Student: The target is a SKP1 component POZ domain-containing protein from Caenorhabditis, and the site mixes greasy side chains with charged ones. How does a small binder cover the first kind without stranding the second away from water?

The target sequence is MSGPSSSSGKSSGRIYKLLTTDNQIFEMTREDMSHGTVLAGVAALTDTKSGLSINDPIEMPRVNSDVMRLIQRWCQMCRVDNPTTSNWKEEFLSELPDKEIHGFLLMGEHLGMKSLVEAAKKYLDGRIREQQKSKKKKIPTTPGSSKKSGGGGPPRKTI

The starting binder is SEQREALRELIEKIAKASPRKRKQAIRMFLDYAAQFAEQPRGEGGEFDFDEPFEKAVKKLLEELKQ

Tutor: It needs nonpolar contact in some places and polar partners in others. Every structure and outcome here is computed, and none is measured. We compare each mutant with the current lead, initially the starting binder.

Student: Do the binder substitutions Phe29 to Tyr, Glu38 to Lys and Phe49 to Tyr impair predicted binding?

Tutor: Yes, they do. Tyr29 adds a hydrogen bond to the backbone of target Val38, but Lys38 loses the one to target His110. In the binder's loop, Tyr49 gives up the target's Thr37, Gly112 and Met113. The losses probably outweigh the gain.

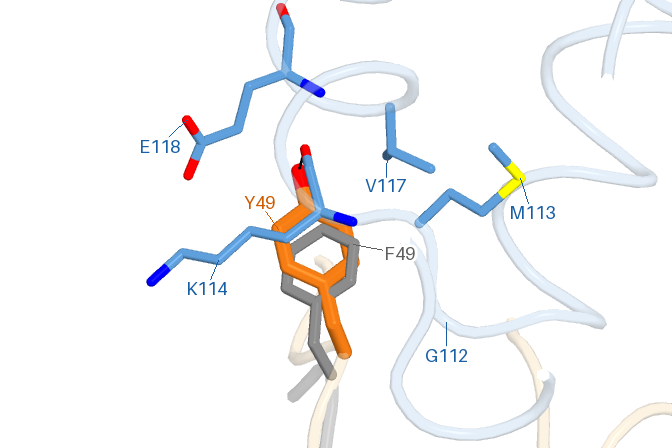
Phe49 to Tyr near target Gly112, Met113, Lys114 and Val117, with the old side chain gray, the new one orange and the target's residues blue. Each close-up shows one of several predicted models, with close polar atoms joined by dashes; the text goes by what most predictions agree on, which may be fewer bonds.

Student: With Lys23 to Phe, Glu38 to Leu and Phe49 to Leu, is predicted binding stronger or weaker?

Tutor: Much weaker, with no reliable placement of the binder. Lys23 only grazes target Asp56 in the lead, so I suspect the other two: leucine can supply neither Glu38's hydrogen bond nor Phe49's broad ring.

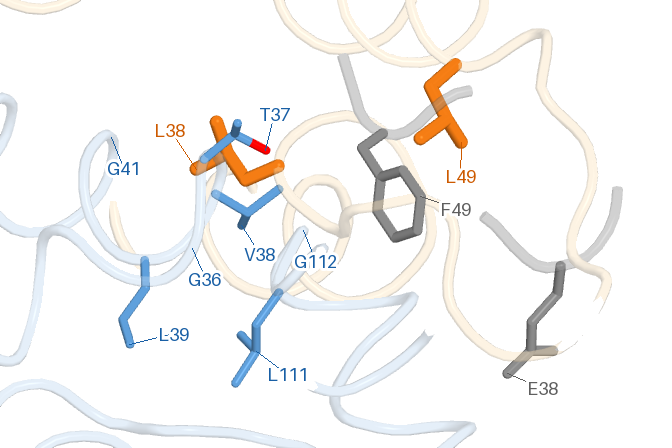
Phe49 to Leu and Glu38 to Leu, laid onto the earlier pose, with target Thr37, Val38, Leu111 and Gly112.

Student: Is the mutant with Arg22 to Asn, Arg27 to Tyr and Phe47 to Lys expected to be a poorer binder?

Tutor: Yes, far poorer, and its position is uncertain. In the lead, these residues meet the target's Ile54, Glu59 and Glu109, respectively. Tyrosine cannot keep Arg27's salt bridge to Glu59, which may contribute.

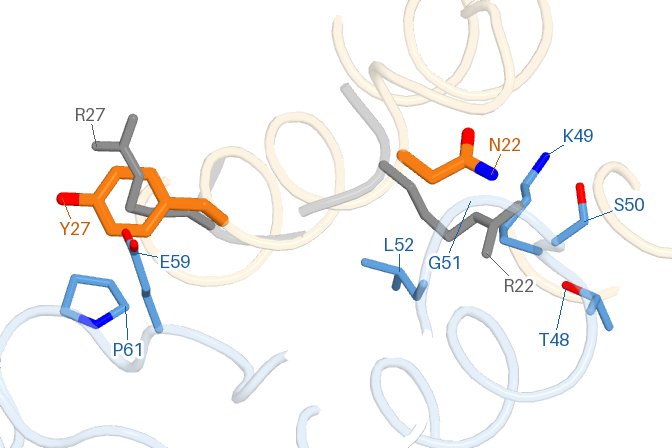
Arg22 to Asn and Arg27 to Tyr, with target Leu52, Glu59 and Pro61.

Student: What is the predicted verdict on Leu7 to Trp, Ile11 to Leu and Glu38 to Leu: tighter, looser or the same?

Tutor: Far looser, with no trustworthy complex. Leu7 and Ile11, in the first helix, lie near target Leu45 and Ala44. Tryptophan might crowd that surface, and Glu38's hydrogen bond is again impossible.

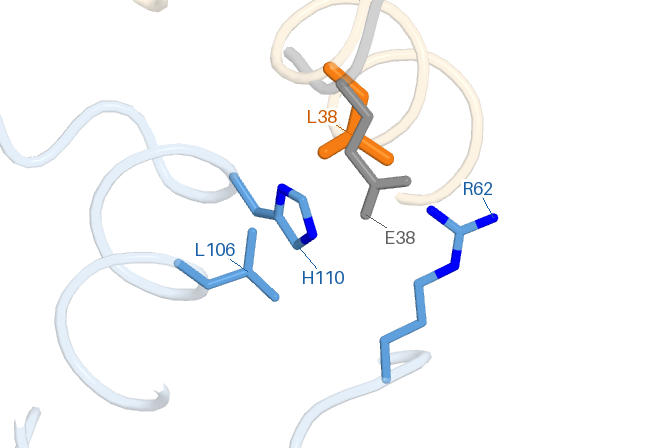
Glu38 to Leu, with target Arg62, Leu106 and His110.

Student: Are Pro19 to Lys, Gly45 to Glu and Phe53 to Val predicted to be favourable or unfavourable?

Tutor: Favourable, and this mutant becomes the current lead. Where proline has no lasting contact, Lys19 in the second helix reaches target Leu52 and forms a salt bridge with target Asp56. Val53 keeps the target's Thr37 and Val38 but loses Gly41, and Glu45 stays clear. The new charge pair is a plausible cause, though nothing isolates it.

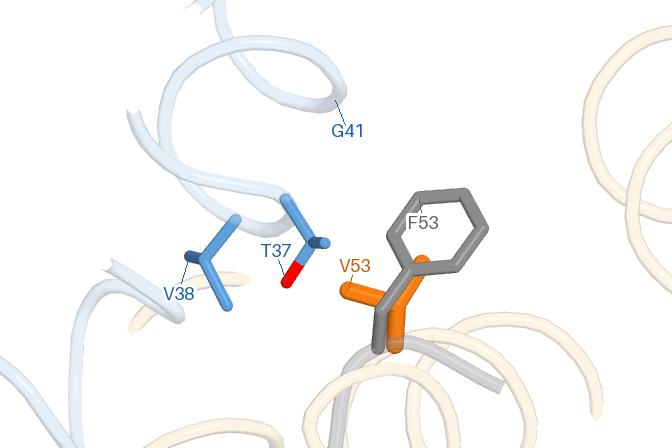
Phe53 to Val, with target Thr37, Val38 and Gly41.

Student: Do Asp31 to Trp and Glu38 to Leu impair binding in the model?

Tutor: Yes, it weakens. Trp31 rests against target Arg62 and Leu38 against target His110, but the salt bridge and hydrogen bond are gone. Nonpolar contact seems a poor replacement in this polar patch.

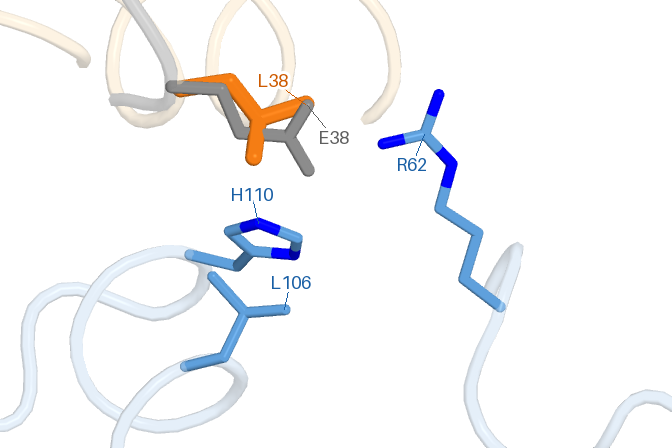
Glu38 to Leu beside target Arg62, Leu106 and His110.

Student: Is binding expected to be stronger or weaker with Ile11 to Arg and Asp31 to Glu?

Tutor: Stronger, so both join the current lead. Ile11 touches target Ala44 and Leu45; arginine keeps Leu45 and adds a hydrogen bond to Ala44's backbone, as suits a long chain with a polar tip. Glu31 preserves the salt bridge to target Arg62. Either substitution could be responsible.

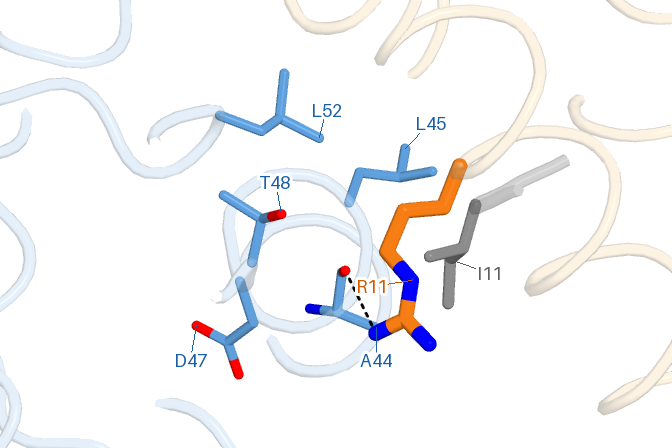
Ile11 to Arg, with target Ala44, Leu45 and Asp47.

Student: Do Glu38 to Asp and Arg41 to Lys make a poorer predicted binder?

Tutor: No, an equivalent one, so the lead stands. Glu38 now pairs with target Arg62 as well as His110, and aspartate keeps both bonds, suggesting that the acid matters more than its reach. Binder loop position 41 has no persistent contact either way.

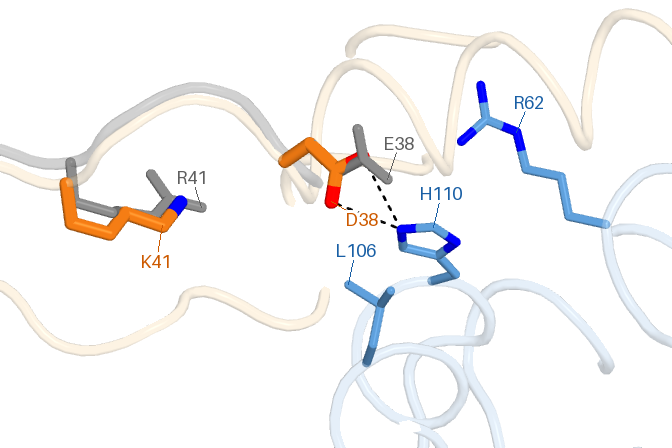
Glu38 to Asp and Arg41 to Lys, with target Arg62, Leu106 and His110.

Student: Tighter, looser or the same in the prediction for Arg11 to Leu, Ala33 to Gly and Phe49 to Leu?

Tutor: Much looser, without a dependable docked structure. Leucine cannot make Arg11's hydrogen bond, glycine removes the methyl against target Val38 and may loosen the helix, and Phe49's ring is lost. Their shares cannot be separated.

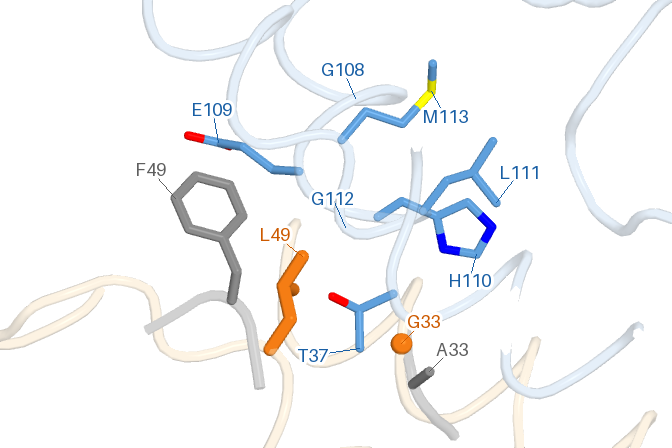
Phe49 to Leu and Ala33 to Gly, with target Thr37, Gly112 and Met113.

Student: Do the predictions find Arg11 to His, Arg22 to Met and Leu30 to Lys favourable or unfavourable?

Tutor: Strongly unfavourable, and the binding mode is unresolved. The lead's arginines touch target Leu45 and Leu52, while Leu30 nestles against the target's Val42, Met60 and Pro61. Burying a charge there is probably costly.

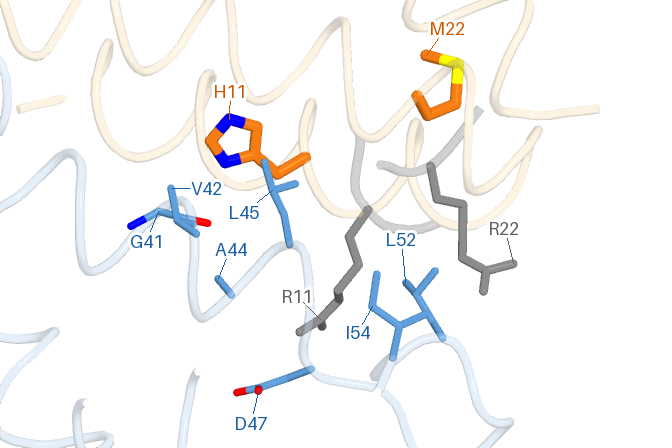
Arg11 to His and Arg22 to Met, laid onto the earlier pose, with target Ala44, Leu45 and Leu52.

Student: Is predicted binding impaired by Arg22 to Gln, Phe47 to Leu and Asp50 to Asn?

Tutor: No, it is left intact, and the lead is unchanged. Gln22 still meets target Leu52, Leu47 still meets target Glu109, and position 50 only brushes target Thr37 either way. These contacts apparently need neither charge nor a ring.

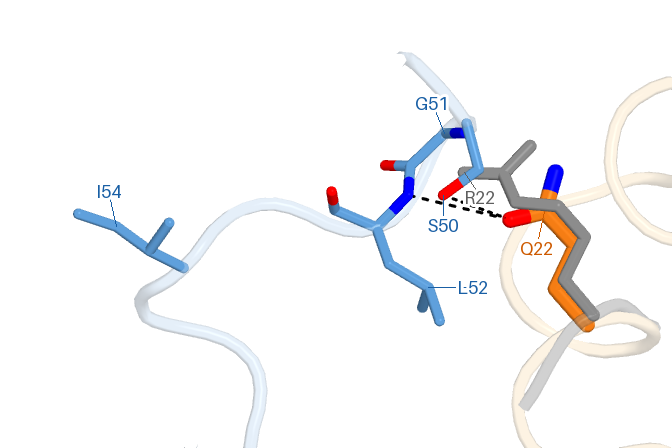
Arg22 to Gln, with target Ser50, Leu52 and Ile54.

Student: Stronger or weaker, as modelled, for Arg22 to Val, Leu30 to Asp and Glu38 to Lys?

Tutor: Far weaker. Val22 keeps target Leu52, and Asp30 gains a salt bridge to target Arg62, but it abandons Leu30's nonpolar patch. Lys38 loses the target's Arg62 and His110, and the binder's bridges to target Asp56 disappear. The new ion pair seems inadequate compensation.

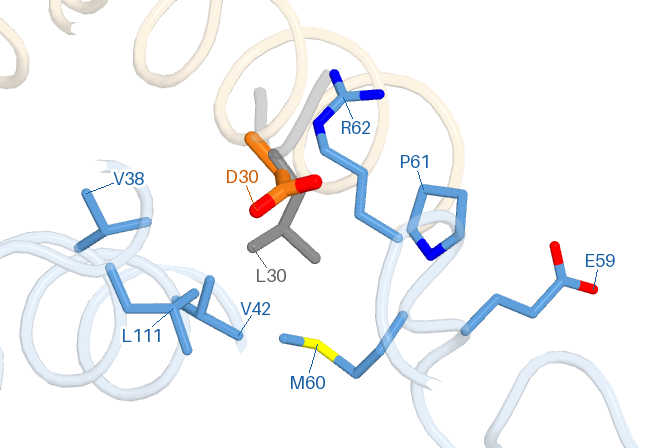
Leu30 to Asp, with target Val42, Met60, Pro61 and Arg62.

Student: Should we expect a poorer binder from Arg4 to Asp and Ala15 to Glu?

Tutor: No, a comparable one, and neither is kept. Position 4 stays off the target, while position 15 trades target Leu52 for Thr48. The edge of the first helix seems to tolerate acids.

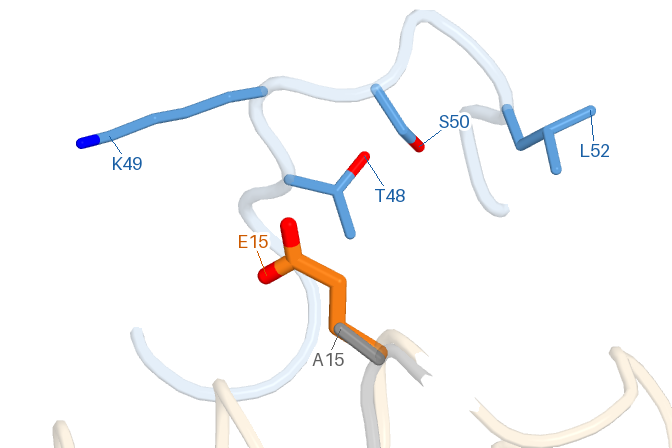
Ala15 to Glu, with target Thr48, Lys49 and Leu52.

Student: What is the computed verdict on Ile14 to Glu, Arg22 to His and Glu38 to Leu?

Tutor: Much looser. Glu14 leaves target Leu45, as do binder Leu7 and Leu10, so the charge may be dislodging the first helix. His22 retains target Leu52, but Leu38 forfeits its predecessor's bonds to target Arg62 and His110.

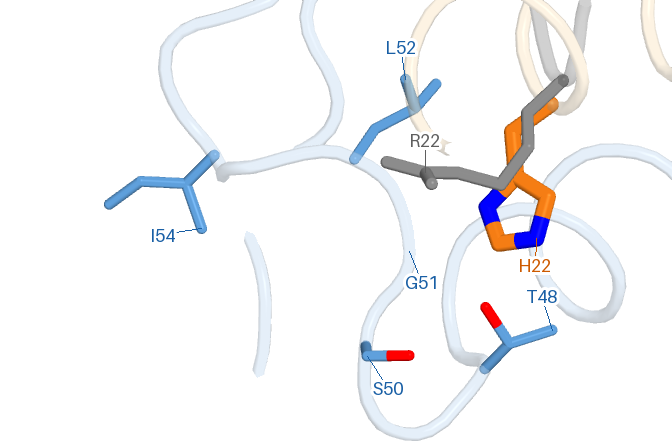
Arg22 to His, with target Ser50, Leu52 and Ile54.

Student: Are Ala15 to Glu, Glu31 to Asp and Phe47 to Leu expected to help or hurt?

Tutor: Neither; they look neutral and are not adopted. Glu15 again moves to target Thr48, Asp31 holds the bridge to target Arg62, and Leu47 stays against target Glu109. Either acid appears adequate at 31, which hints that Arg11 drove the earlier gain.

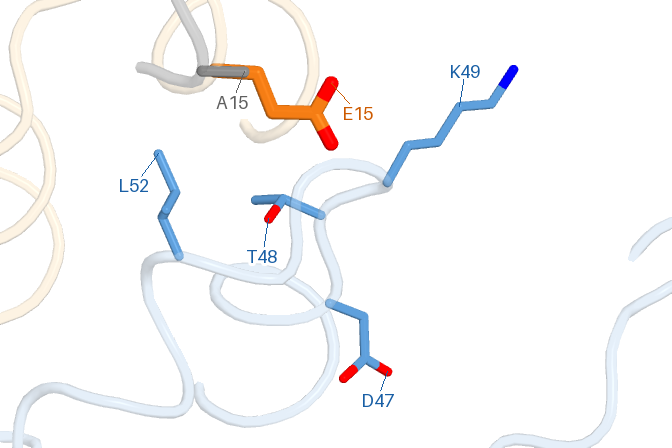
Ala15 to Glu, with target Asp47, Thr48 and Leu52.

Student: Do Ala34 to Phe, Asp50 to Tyr and Val53 to Ala impair modelled binding?

Tutor: No, it is about equal, so the lead stays. Phe34 adds the target's Pro61 and Leu111 to Arg62 and His110. Tyr50 settles against target Thr37 as Ala53 releases it, and binder Leu7 and Arg11 slip off target Leu45. Gains and losses may cancel.

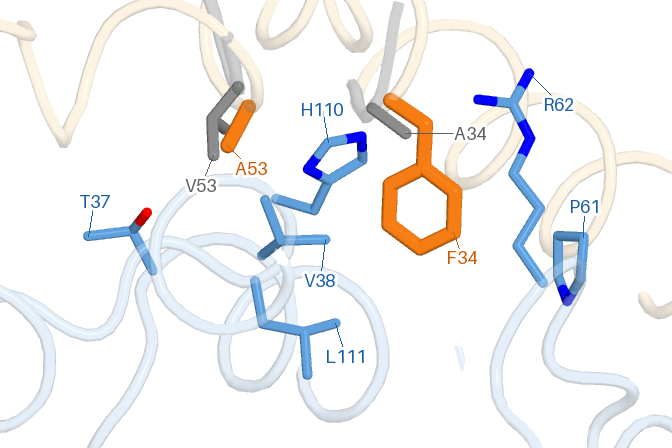
Ala34 to Phe and Val53 to Ala, with target Thr37, Val38, Pro61, Arg62 and His110.

Student: With Ala37 to Val and Glu38 to Asp, is predicted binding stronger or weaker?

Tutor: Neither, and the lead holds. Val37 reaches target Glu109 as well as His110, with no evident net benefit. Asp38 again keeps the bonds to target Arg62 and His110.

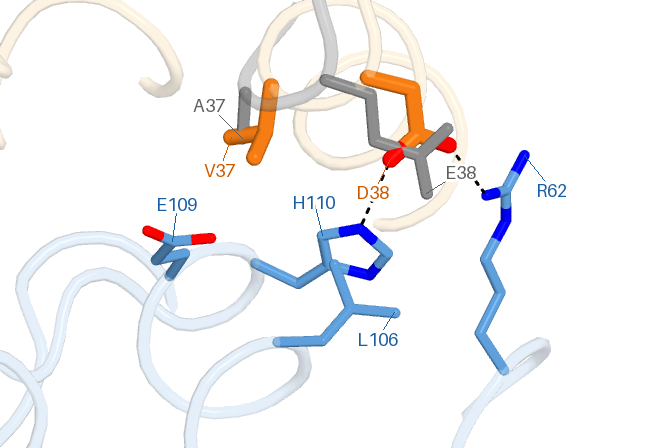
Glu38 to Asp and Ala37 to Val, with target Arg62, Glu109 and His110.

Student: Is the mutant with Arg22 to Ala, Lys23 to Gln and Gln35 to Met a poorer predicted binder?

Tutor: No, an equivalent one, and it is not carried forward. Gln23 swaps a salt bridge with target Asp56 for contact with target Leu52, Ala22 shifts from there to target Lys49, and Met35 loses a faint touch on target Arg62. New backbone hydrogen bonds from binder Ala15 and Ala17 to Lys49 may compensate.

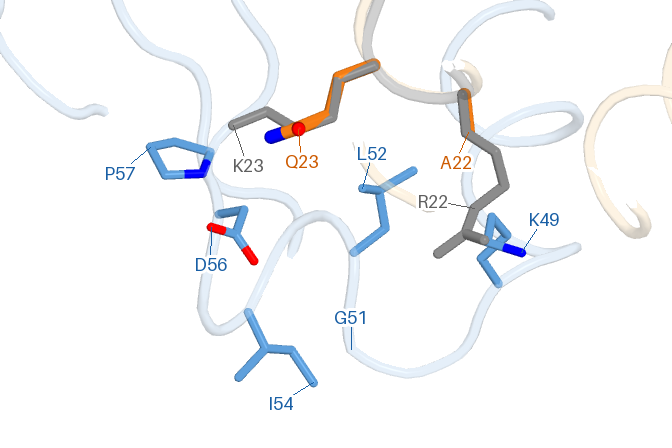
Lys23 to Gln and Arg22 to Ala, with target Lys49, Leu52 and Asp56.

Student: Which design is best overall?

Tutor: The one combining Ile11 to Arg, Pro19 to Lys, Asp31 to Glu, Gly45 to Glu and Phe53 to Val. It is predicted to bind better than the start, with a confidently modelled interface.

Its sequence is SEQREALRELREKIAKASKRKRKQAIRMFLEYAAQFAEQPRGEGEEFDFDEPVEKAVKKLLEELKQ

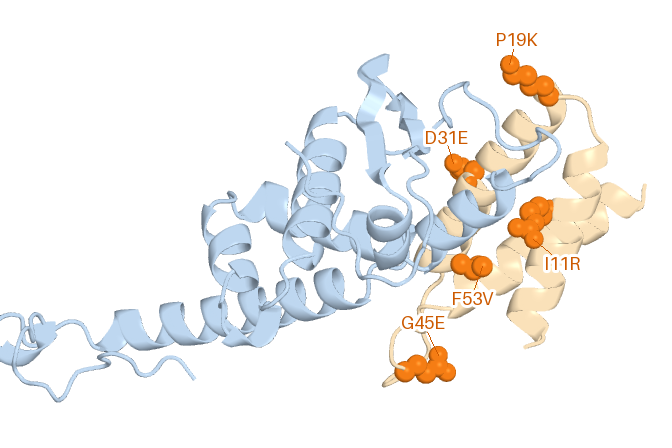
The whole final complex, with the target pale blue, the binder pale orange and side chains that differ from the start as orange spheres.

Student: So what does this target want from a binder?

Tutor: The predictions favor a nonpolar centre with matched polar edges, although grouped substitutions leave individual credit uncertain. Binder Leu10, Ile14, Ile26, Phe29 and Leu30 cover the surface formed by the target's Val38, Val42, Leu45, Met60 and Pro61, and Phe49 lies against target Gly112 through Lys114 and Val117.

Around them, the favored binder has acids at 31 and 38 for target Arg62 and His110, Lys19 for target Asp56, Arg27 for target Glu59, and Arg11 for the backbone of target Ala44. Binder positions 15, 22, 47 and 53 accept some variety. The changes to avoid are those found only in mutants with poorer predicted binding, notably a charge at 14 or 30, leucine or lysine at 38, and replacement of Phe49.